# Shaping a minibinder against a thioredoxin family protein

The target is a thioredoxin family protein from Ignavibacteria, possibly a single domain of a longer chain.

Target sequence: MYFNISSHQDYSKFISENKFAVVYFSSDDCNVCKVFRPKLAEFLEKNYPSFKLAYLNTEVLKEIAAQLNVFTIPTILFFIDGKEQIRKARFVNFLELHEELERIFNLV

The starting design is a 94-residue helical minibinder: QFDIYDYFQMFLEEALEKIEEFGFDENDEEVEDYMFRIFDKGIGRFEKYIDNDDDDDDDDDDYELNEEKLMEYFDEFEDRFENFLKRKKKKKKQ

Folding the sequences together gives this model.
């Protein structure tokens, strides 16, 4: 399920309203981003359905991207209780992502 | 059946293996940027081929990628990437 973040207020509201939030930073001209977008959604729906996914176009919302230190695309930020926990950029390996998420949810 | 994502993942894994073989860090900014540009162009070429190639094939249909053309591109990619790594290793040795 995709939400569009079109403003700083949209971003702040999305992060505050969703305990488990994912923000996908991309642009319309990124072919890698286009191919991975549906795969990320499938991964989350299958393995971590509690995470709400939002899309942010870095060419439109440059200041938000800069404030979050997002300098490359695609970049995926995972938030839990409004705090950034995982950051993946460029090449996303879903096996590694799964392992990182499992470590976060397993407090051992 | 034929999924460009699967081929993209296969060649990404091969590229990462080459990086390790040459002794580079996969987080090396120059290596990562070059690899991303080639992959991004490759994906775009096949989407553009489907959208822009209207002479010999069905021009507006859901058009299955020709596996042979995809393999030709990724063979070229592997050669270009390996040559890039060789040049980078030569510079680093100086």

The target's site combines helical residues (Asn31, Val32, Lys34, Val35, Phe36, Lys39 and Phe94) with loop residues (Asp29, Cys30, Ile73, Pro74, Arg90 and Phe91). The binder meets it mainly through its first two helices.

All structures and outcomes here come from computer modelling, and none is measured. Each mutant is built on and compared with the parent sequence, meaning the best design up to that point.

## Tyr5Phe/Phe8Leu

In the binder's first helix, Tyr5 rests against target Val35, Phe36, Lys39 and Phe94, and Phe8 against target Val32 and Phe91. According to the prediction, this mutant binds about as well as the parent sequence, which stays. Binder Phe5 keeps the same partners, suggesting that the hydroxyl is dispensable, while Leu8 shifts to target Val35.

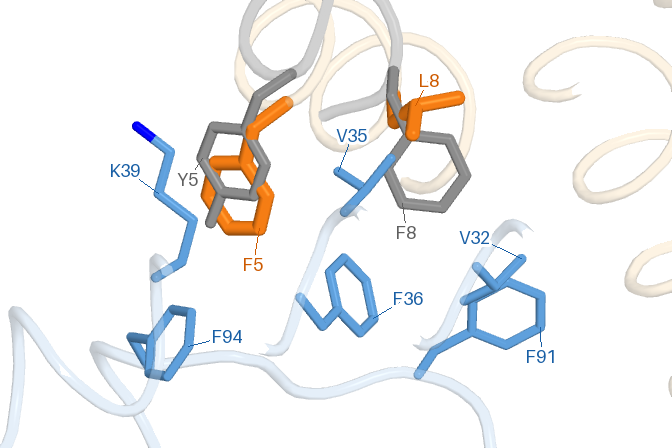
Tyr5Phe/Phe8Leu near target Val32, Val35, Phe36 and Phe91, with old side chains gray, new ones orange and target residues blue. These views use one predicted model apiece and draw its polar contacts as dashes; the text counts only contacts that most of the models share.

## Tyr5Phe/Leu12Val/Phe36Met/Glu47Phe

Binder Tyr5 occupies the target's Val35 and Phe36 patch, and Leu12 touches target Phe91. In helix 2, binder Phe36 meets target Val32, Pro74, Arg90 and Phe91, while Glu47 forms a salt bridge with target Lys34. The computed effect is a probable improvement, and all four edits are kept.

Binder Phe47 now lies along target Asn31, Lys34 and Val35, Met36 gives up target Pro74, and Phe5 and Val12 retain their partners. Binder Asp40 gains a hydrogen bond to target Asn31, as it also does in the previous mutant. Nonpolar packing at position 47 may be worth more than the salt bridge, though no edit is isolated.

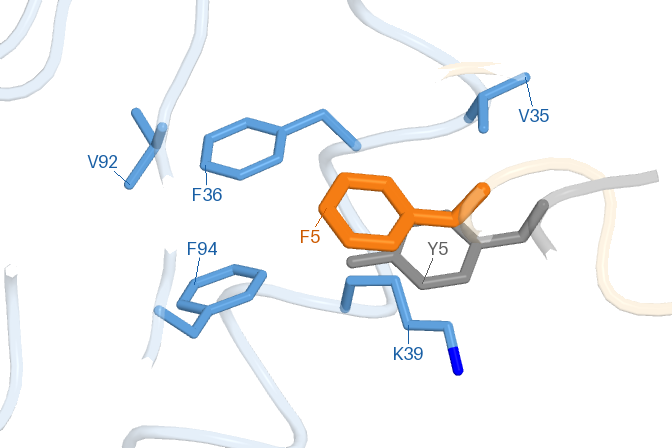
Tyr5Phe among target Val35, Phe36, Lys39 and Phe94.

## Phe8Trp/Asp40Glu/Ile43Val

Binder Phe8 touches target Val32 and Phe91. In helix 2, Asp40 hydrogen-bonds to the backbone of target Asn31 and Val32, and Ile43 covers those residues and target Val35. In the model, these edits seem to hurt binding badly, and they are discarded. No reliable binding arrangement emerges, so contacts cannot explain the loss.

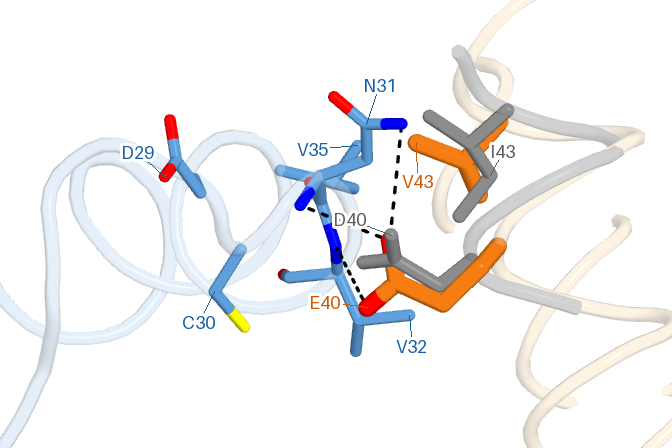
Asp40Glu/Ile43Val beside target Asn31, Val32 and Val35.

## Gln1Ser/Glu26Val/Glu32Gln

Binder loop residues Gln1 and Glu26 have no lasting target contact, whereas Glu32 in helix 2 forms a salt bridge with target Arg90. The mutant is predicted to bind better than the parent sequence and replaces it. Binder Gln32 still leans on target Arg90, without the charge pairing, and the loop positions remain uninvolved. The contacts do not account for the gain.

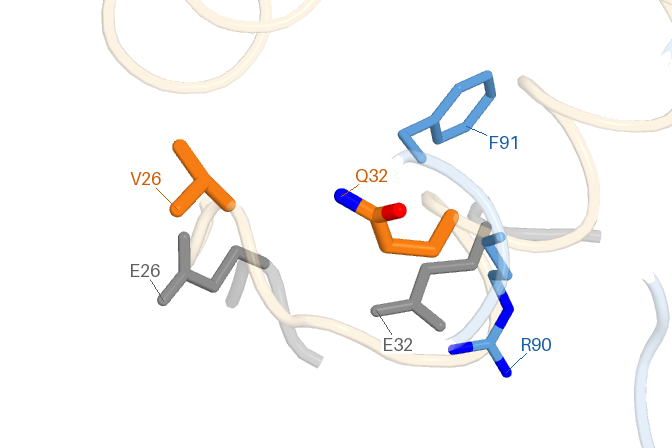
Glu32Gln/Glu26Val with target Arg90 and Phe91.

## Met35Ser/Phe39Gln/Ile43Val

Along binder helix 2, Met35 and Phe39 press on target Phe91, and Ile43 on target Asn31, Val32 and Val35. The modelled result is a probable impairment, so the parent sequence stands. Binder Ser35 and Val43 keep their partners, but Gln39 only grazes target Val32 and Phe91. Polar side chains probably cover the Phe91 ring poorly, even though binder Leu16 and Gln32 now reach it.

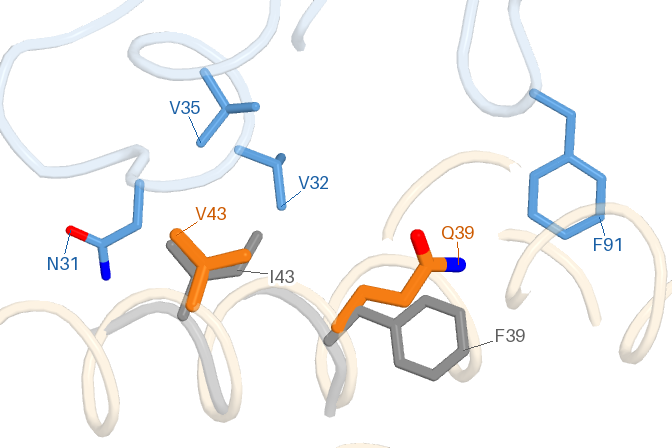
Ile43Val/Phe39Gln near target Asn31, Val32, Val35 and Phe91.

## Ile4Leu/Ile19Val/Asp51Glu

In binder helix 1, Ile4 touches target Val35; Ile19, like Asp51 in helix 2, has no stable target partner. This combination seems to help predicted binding and is carried forward. Binder Leu4 still meets target Val35, and the other two stay out of the interface. Leucine's different branching may fit better, but the contacts show no clear cause.

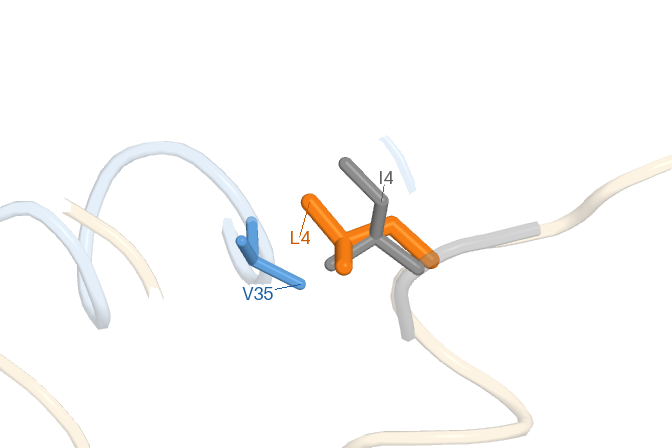
Ile4Leu beside target Val35.

## Phe5Leu/Glu29Lys/Phe39Ile/Ile43Met

Binder Phe5 sits in the target's Val35 and Phe36 patch, and Glu29 in helix 2 pairs with target Arg90. Binder Phe39 meets target Phe91, while Ile43 covers target Asn31, Val32 and Val35. By prediction, the mutant binds far worse than the parent sequence, and it is dropped. Its placement on the target is uncertain. Lysine near arginine could be repulsive, and losing two aromatic rings may add to the cost.

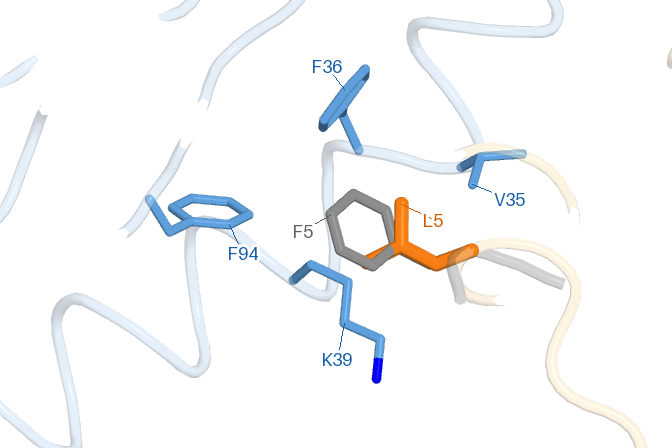
Phe5Leu with target Val35, Phe36, Lys39 and Phe94.

## Phe8Leu/Asn66Lys

Binder Phe8 contacts target Val32 and Phe91, while Asn66 in helix 3 lies outside the interface. The calculation points to a probable improvement, and both edits join the parent sequence. Binder Leu8 turns to target Val35 and Phe36, and Lys66 finds no steady partner. Leucine may suit this helical surface, but the earlier Tyr5Phe/Phe8Leu mutant is neutral, so the gain may depend on intervening edits or on Lys66.

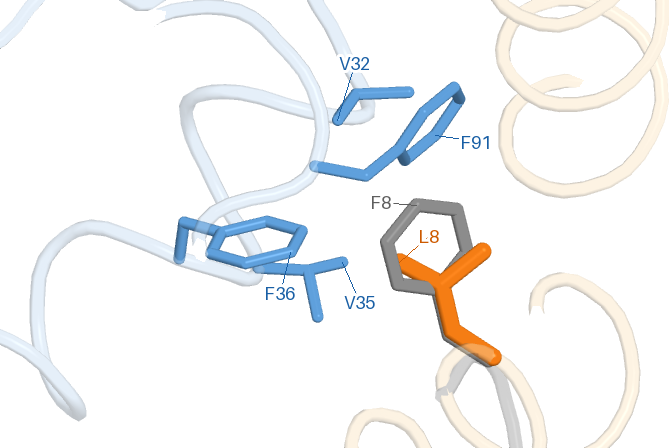
Phe8Leu among target Val32, Val35, Phe36 and Phe91.

## Glu29Ile/Asp33Asn/Met35Asn

In binder helix 2, Glu29 and Asp33 each form a salt bridge with target Arg90, and Met35 lies against target Phe91. As modelled, the edits seem to hurt binding severely, and none is kept. Binder Ile29 loses contact, Asn33 merely brushes target Thr72, and Asn35 scarcely reaches target Phe91. Losing charge pairing and nonpolar cover together is the likely cause, despite a new contact between binder Leu8 and target Phe91.

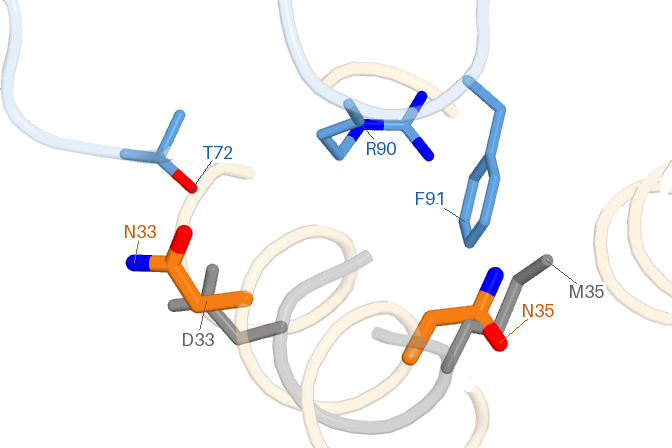
Asp33Asn/Met35Asn near target Thr72, Arg90 and Phe91.

## Phe5Leu/Met36Phe

Binder Phe5 touches target Val35, Phe36, Lys39 and Phe94, while Met36 touches target Val32, Arg90 and Phe91. The prediction has this mutant binding worse than the parent sequence, which is retained. Binder Leu5 no longer reaches target Phe94, while the restored ring at position 36 adds target Ile73 and Pro74. The shorter reach at position 5 may be responsible, or flexible methionine may fit position 36 better.

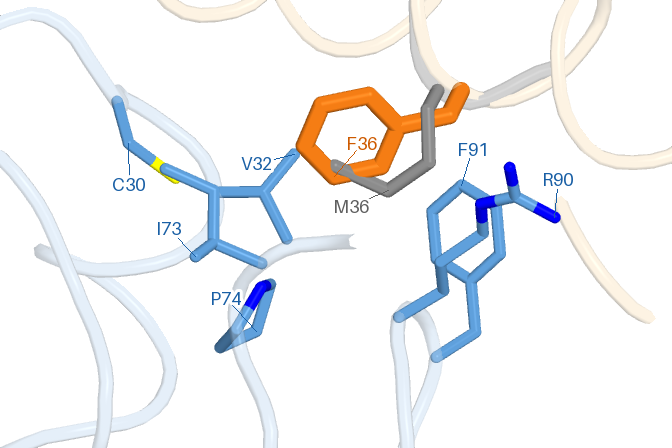
Met36Phe beside target Val32, Ile73, Pro74, Arg90 and Phe91.

## Ala15Met/Arg87Lys

Neither binder Ala15 in helix 1 nor Arg87 in helix 3 consistently touches the target. The computed outcome is a probable wash, leaving the parent sequence unchanged. The replacements also stay clear, which probably explains the result, although binder Asp40 loses its packing against target Val32.

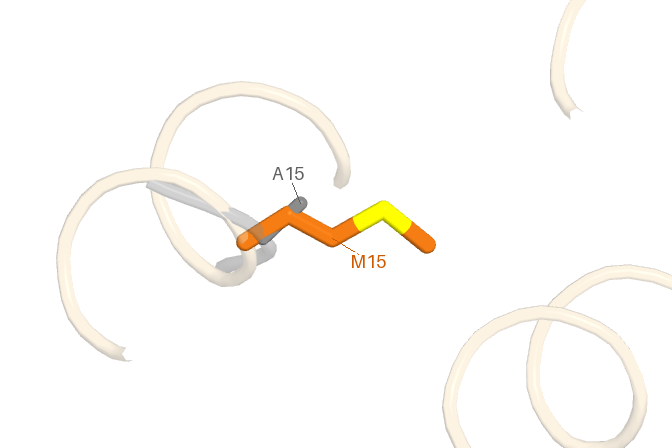
Ala15Met, with no target residue near enough to draw.

## Leu4Met/Leu8Trp/Glu29Ala/Met35Leu

Binder Leu4 and Leu8 share target Val35, with Leu8 also touching target Phe36. Binder Glu29 pairs with target Arg90, and Met35 meets target Phe91. These edits seem to weaken predicted binding greatly and are set aside.

Binder Met4 and Leu35 keep their partners, but Ala29 loses the salt bridge. Binder Trp8 moves to target Val32 and Phe91, and binder Phe39 loses its hold on Phe91. The bulky indole may displace that neighbour, compounding the missing charge.

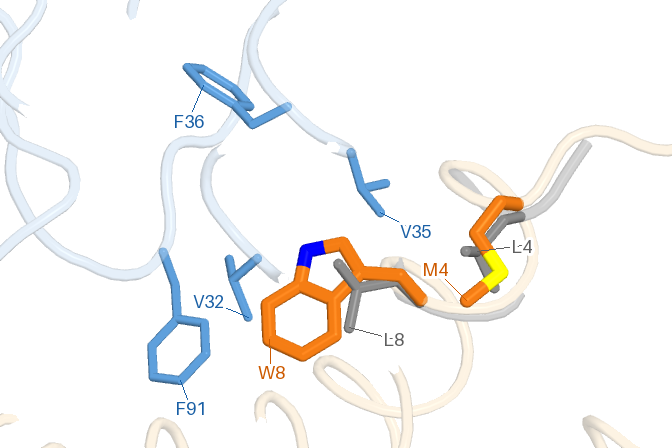
Leu8Trp/Leu4Met with target Val32, Val35, Phe36 and Phe91.

## Tyr49Trp/Asp53Asn/Asp56Val/Lys92Arg

Binder Tyr49 in helix 2, loop residues Asp53 and Asp56, and Lys92 in helix 3 all lack persistent target contacts. According to the prediction, the mutant binds much like the parent sequence, and it is not adopted. The new side chains are equally uninvolved, which plausibly explains why little changes.

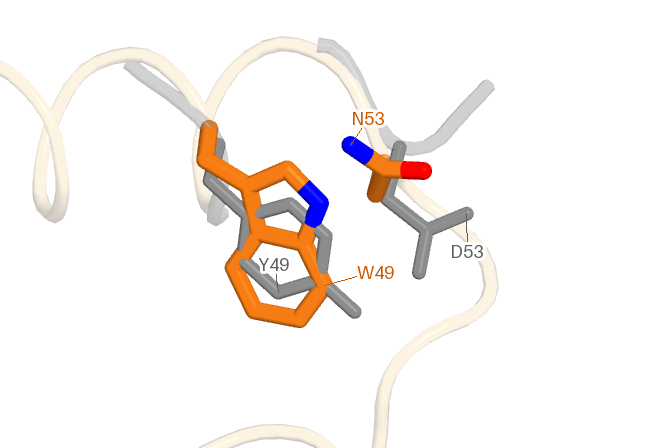
Tyr49Trp/Asp53Asn, with no target residue within drawing range.

## Phe5Trp/Asp33Asn/Phe39Ile/Asp40Glu

Binder Phe5 fills the target's Val35 and Phe36 patch, Asp33 pairs with target Arg90, Phe39 meets target Phe91, and Asp40 hydrogen-bonds to target Asn31 and Val32. The modelled effect is a probable impairment, and a large one, so the edits are dropped.

Most partners persist, and binder Glu40 adds target Cys30. However, Asn33 offers target Arg90 only a hydrogen bond, and binder Leu8 loses target Val35 and Phe36. Larger side chains at positions 5 and 40 may keep their own contacts while unseating the first helix.

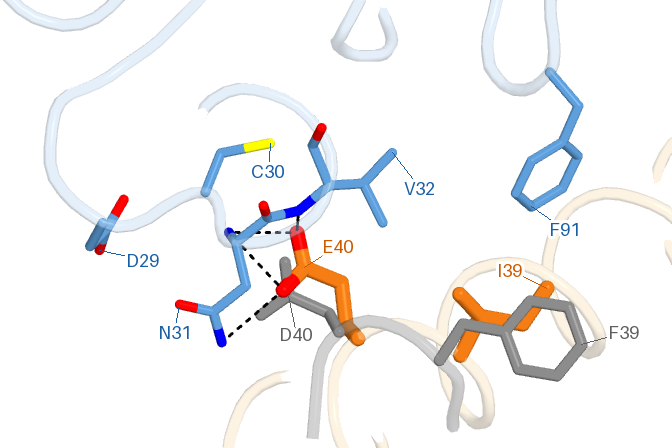
Asp40Glu/Phe39Ile near target Cys30, Asn31, Val32 and Phe91.

## Glu17Lys/Glu20Lys/Tyr34Phe

Binder Glu17 and Glu20 in helix 1 and Tyr34 in helix 2 have no regular target partners. The edits seem not to matter for predicted binding, and the parent sequence remains. No lasting contacts appear, suggesting that these positions are peripheral enough to tolerate even the two charge reversals.

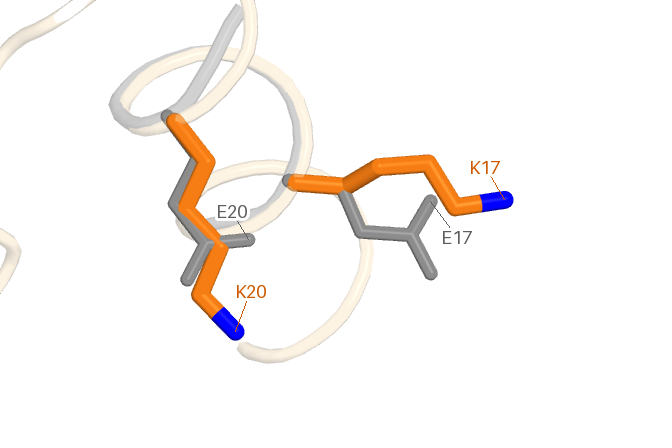
Glu17Lys/Glu20Lys, with no target residue close enough to show.

## Phe5Lys/Gln32Met/Asp33Val/Asp40Tyr

Binder Phe5 occupies the target's Val35 and Phe36 patch, Gln32 and Asp33 engage target Arg90, and Asp40 holds the backbone of target Asn31 and Val32. The mutant is predicted to bind far worse than the parent sequence and is rejected. The model cannot place it with confidence, so any explanation is tentative. Lysine would bring charge into a largely nonpolar patch beside target Lys39, valine cannot form a salt bridge, and tyrosine is probably too bulky to replace aspartate.

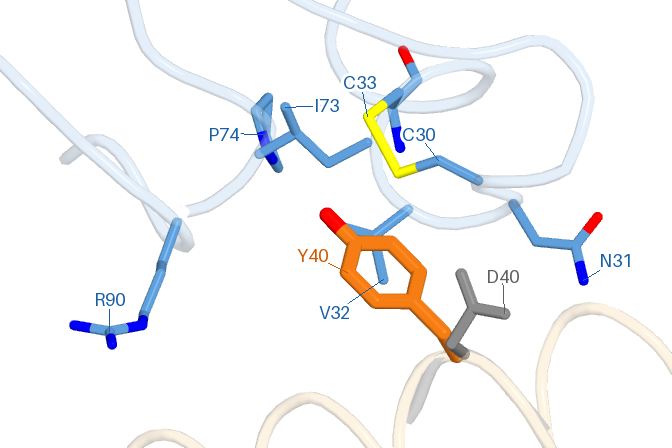
Asp40Tyr, laid onto the parent sequence's pose, near target Cys30, Asn31, Val32 and Pro74.

## What the target wants from a binder

The best design is the one completed by Phe8Leu/Asn66Lys, and it is predicted to bind far better than the start, with a confidently modelled interface. It also carries Gln1Ser, Ile4Leu, Tyr5Phe, Leu12Val, Ile19Val, Glu26Val, Glu32Gln, Phe36Met, Glu47Phe and Asp51Glu.

Final sequence: SFDLFDYLQMFVEEALEKVEEFGFDVNDEEVQDYMMRIFDKGIGRFFKYIENDDDDDDDDDDYELKEEKLMEYFDEFEDRFENFLKRKKKKKKQ

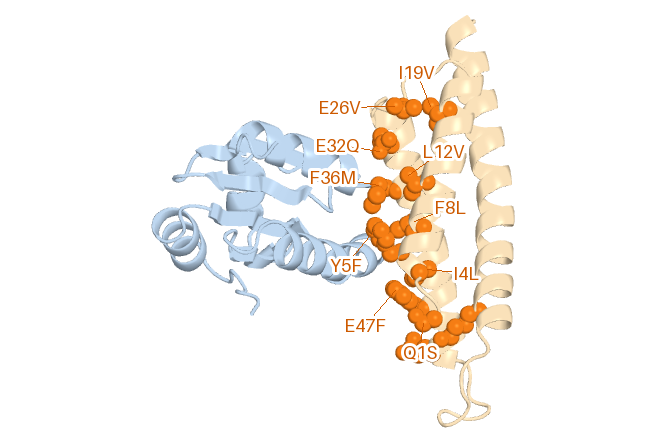
The final complex, with the target pale blue, the binder pale orange and side chains that differ from the start as orange spheres.

The predictions favor a nonpolar binder face with acidic residues around it. Binder Leu4, Phe5 and Leu8 cover the target helix around Val35, with the Phe5 ring extending to target Phe94. Binder Val12, Met35, Met36 and Phe39 surround target Phe91, while Ile43 and Phe47 supply hydrophobic bulk near target Asn31. Among the binder's acids, Asp3 pairs with target Lys39, Glu29 and Asp33 pair with target Arg90 alongside neutral Gln32, and the short Asp40 hydrogen-bonds to the target backbone at Asn31 and Val32.

Because the edits come in groups, the cautions are inferences. The predictions disfavor combinations that put tryptophan at binder position 8, place polar residues at 35 or 39, remove the acids at 29 or 33, or replace Phe5, Asp40 or Ile43. Mutants edited only outside the interface leave predicted binding about the same.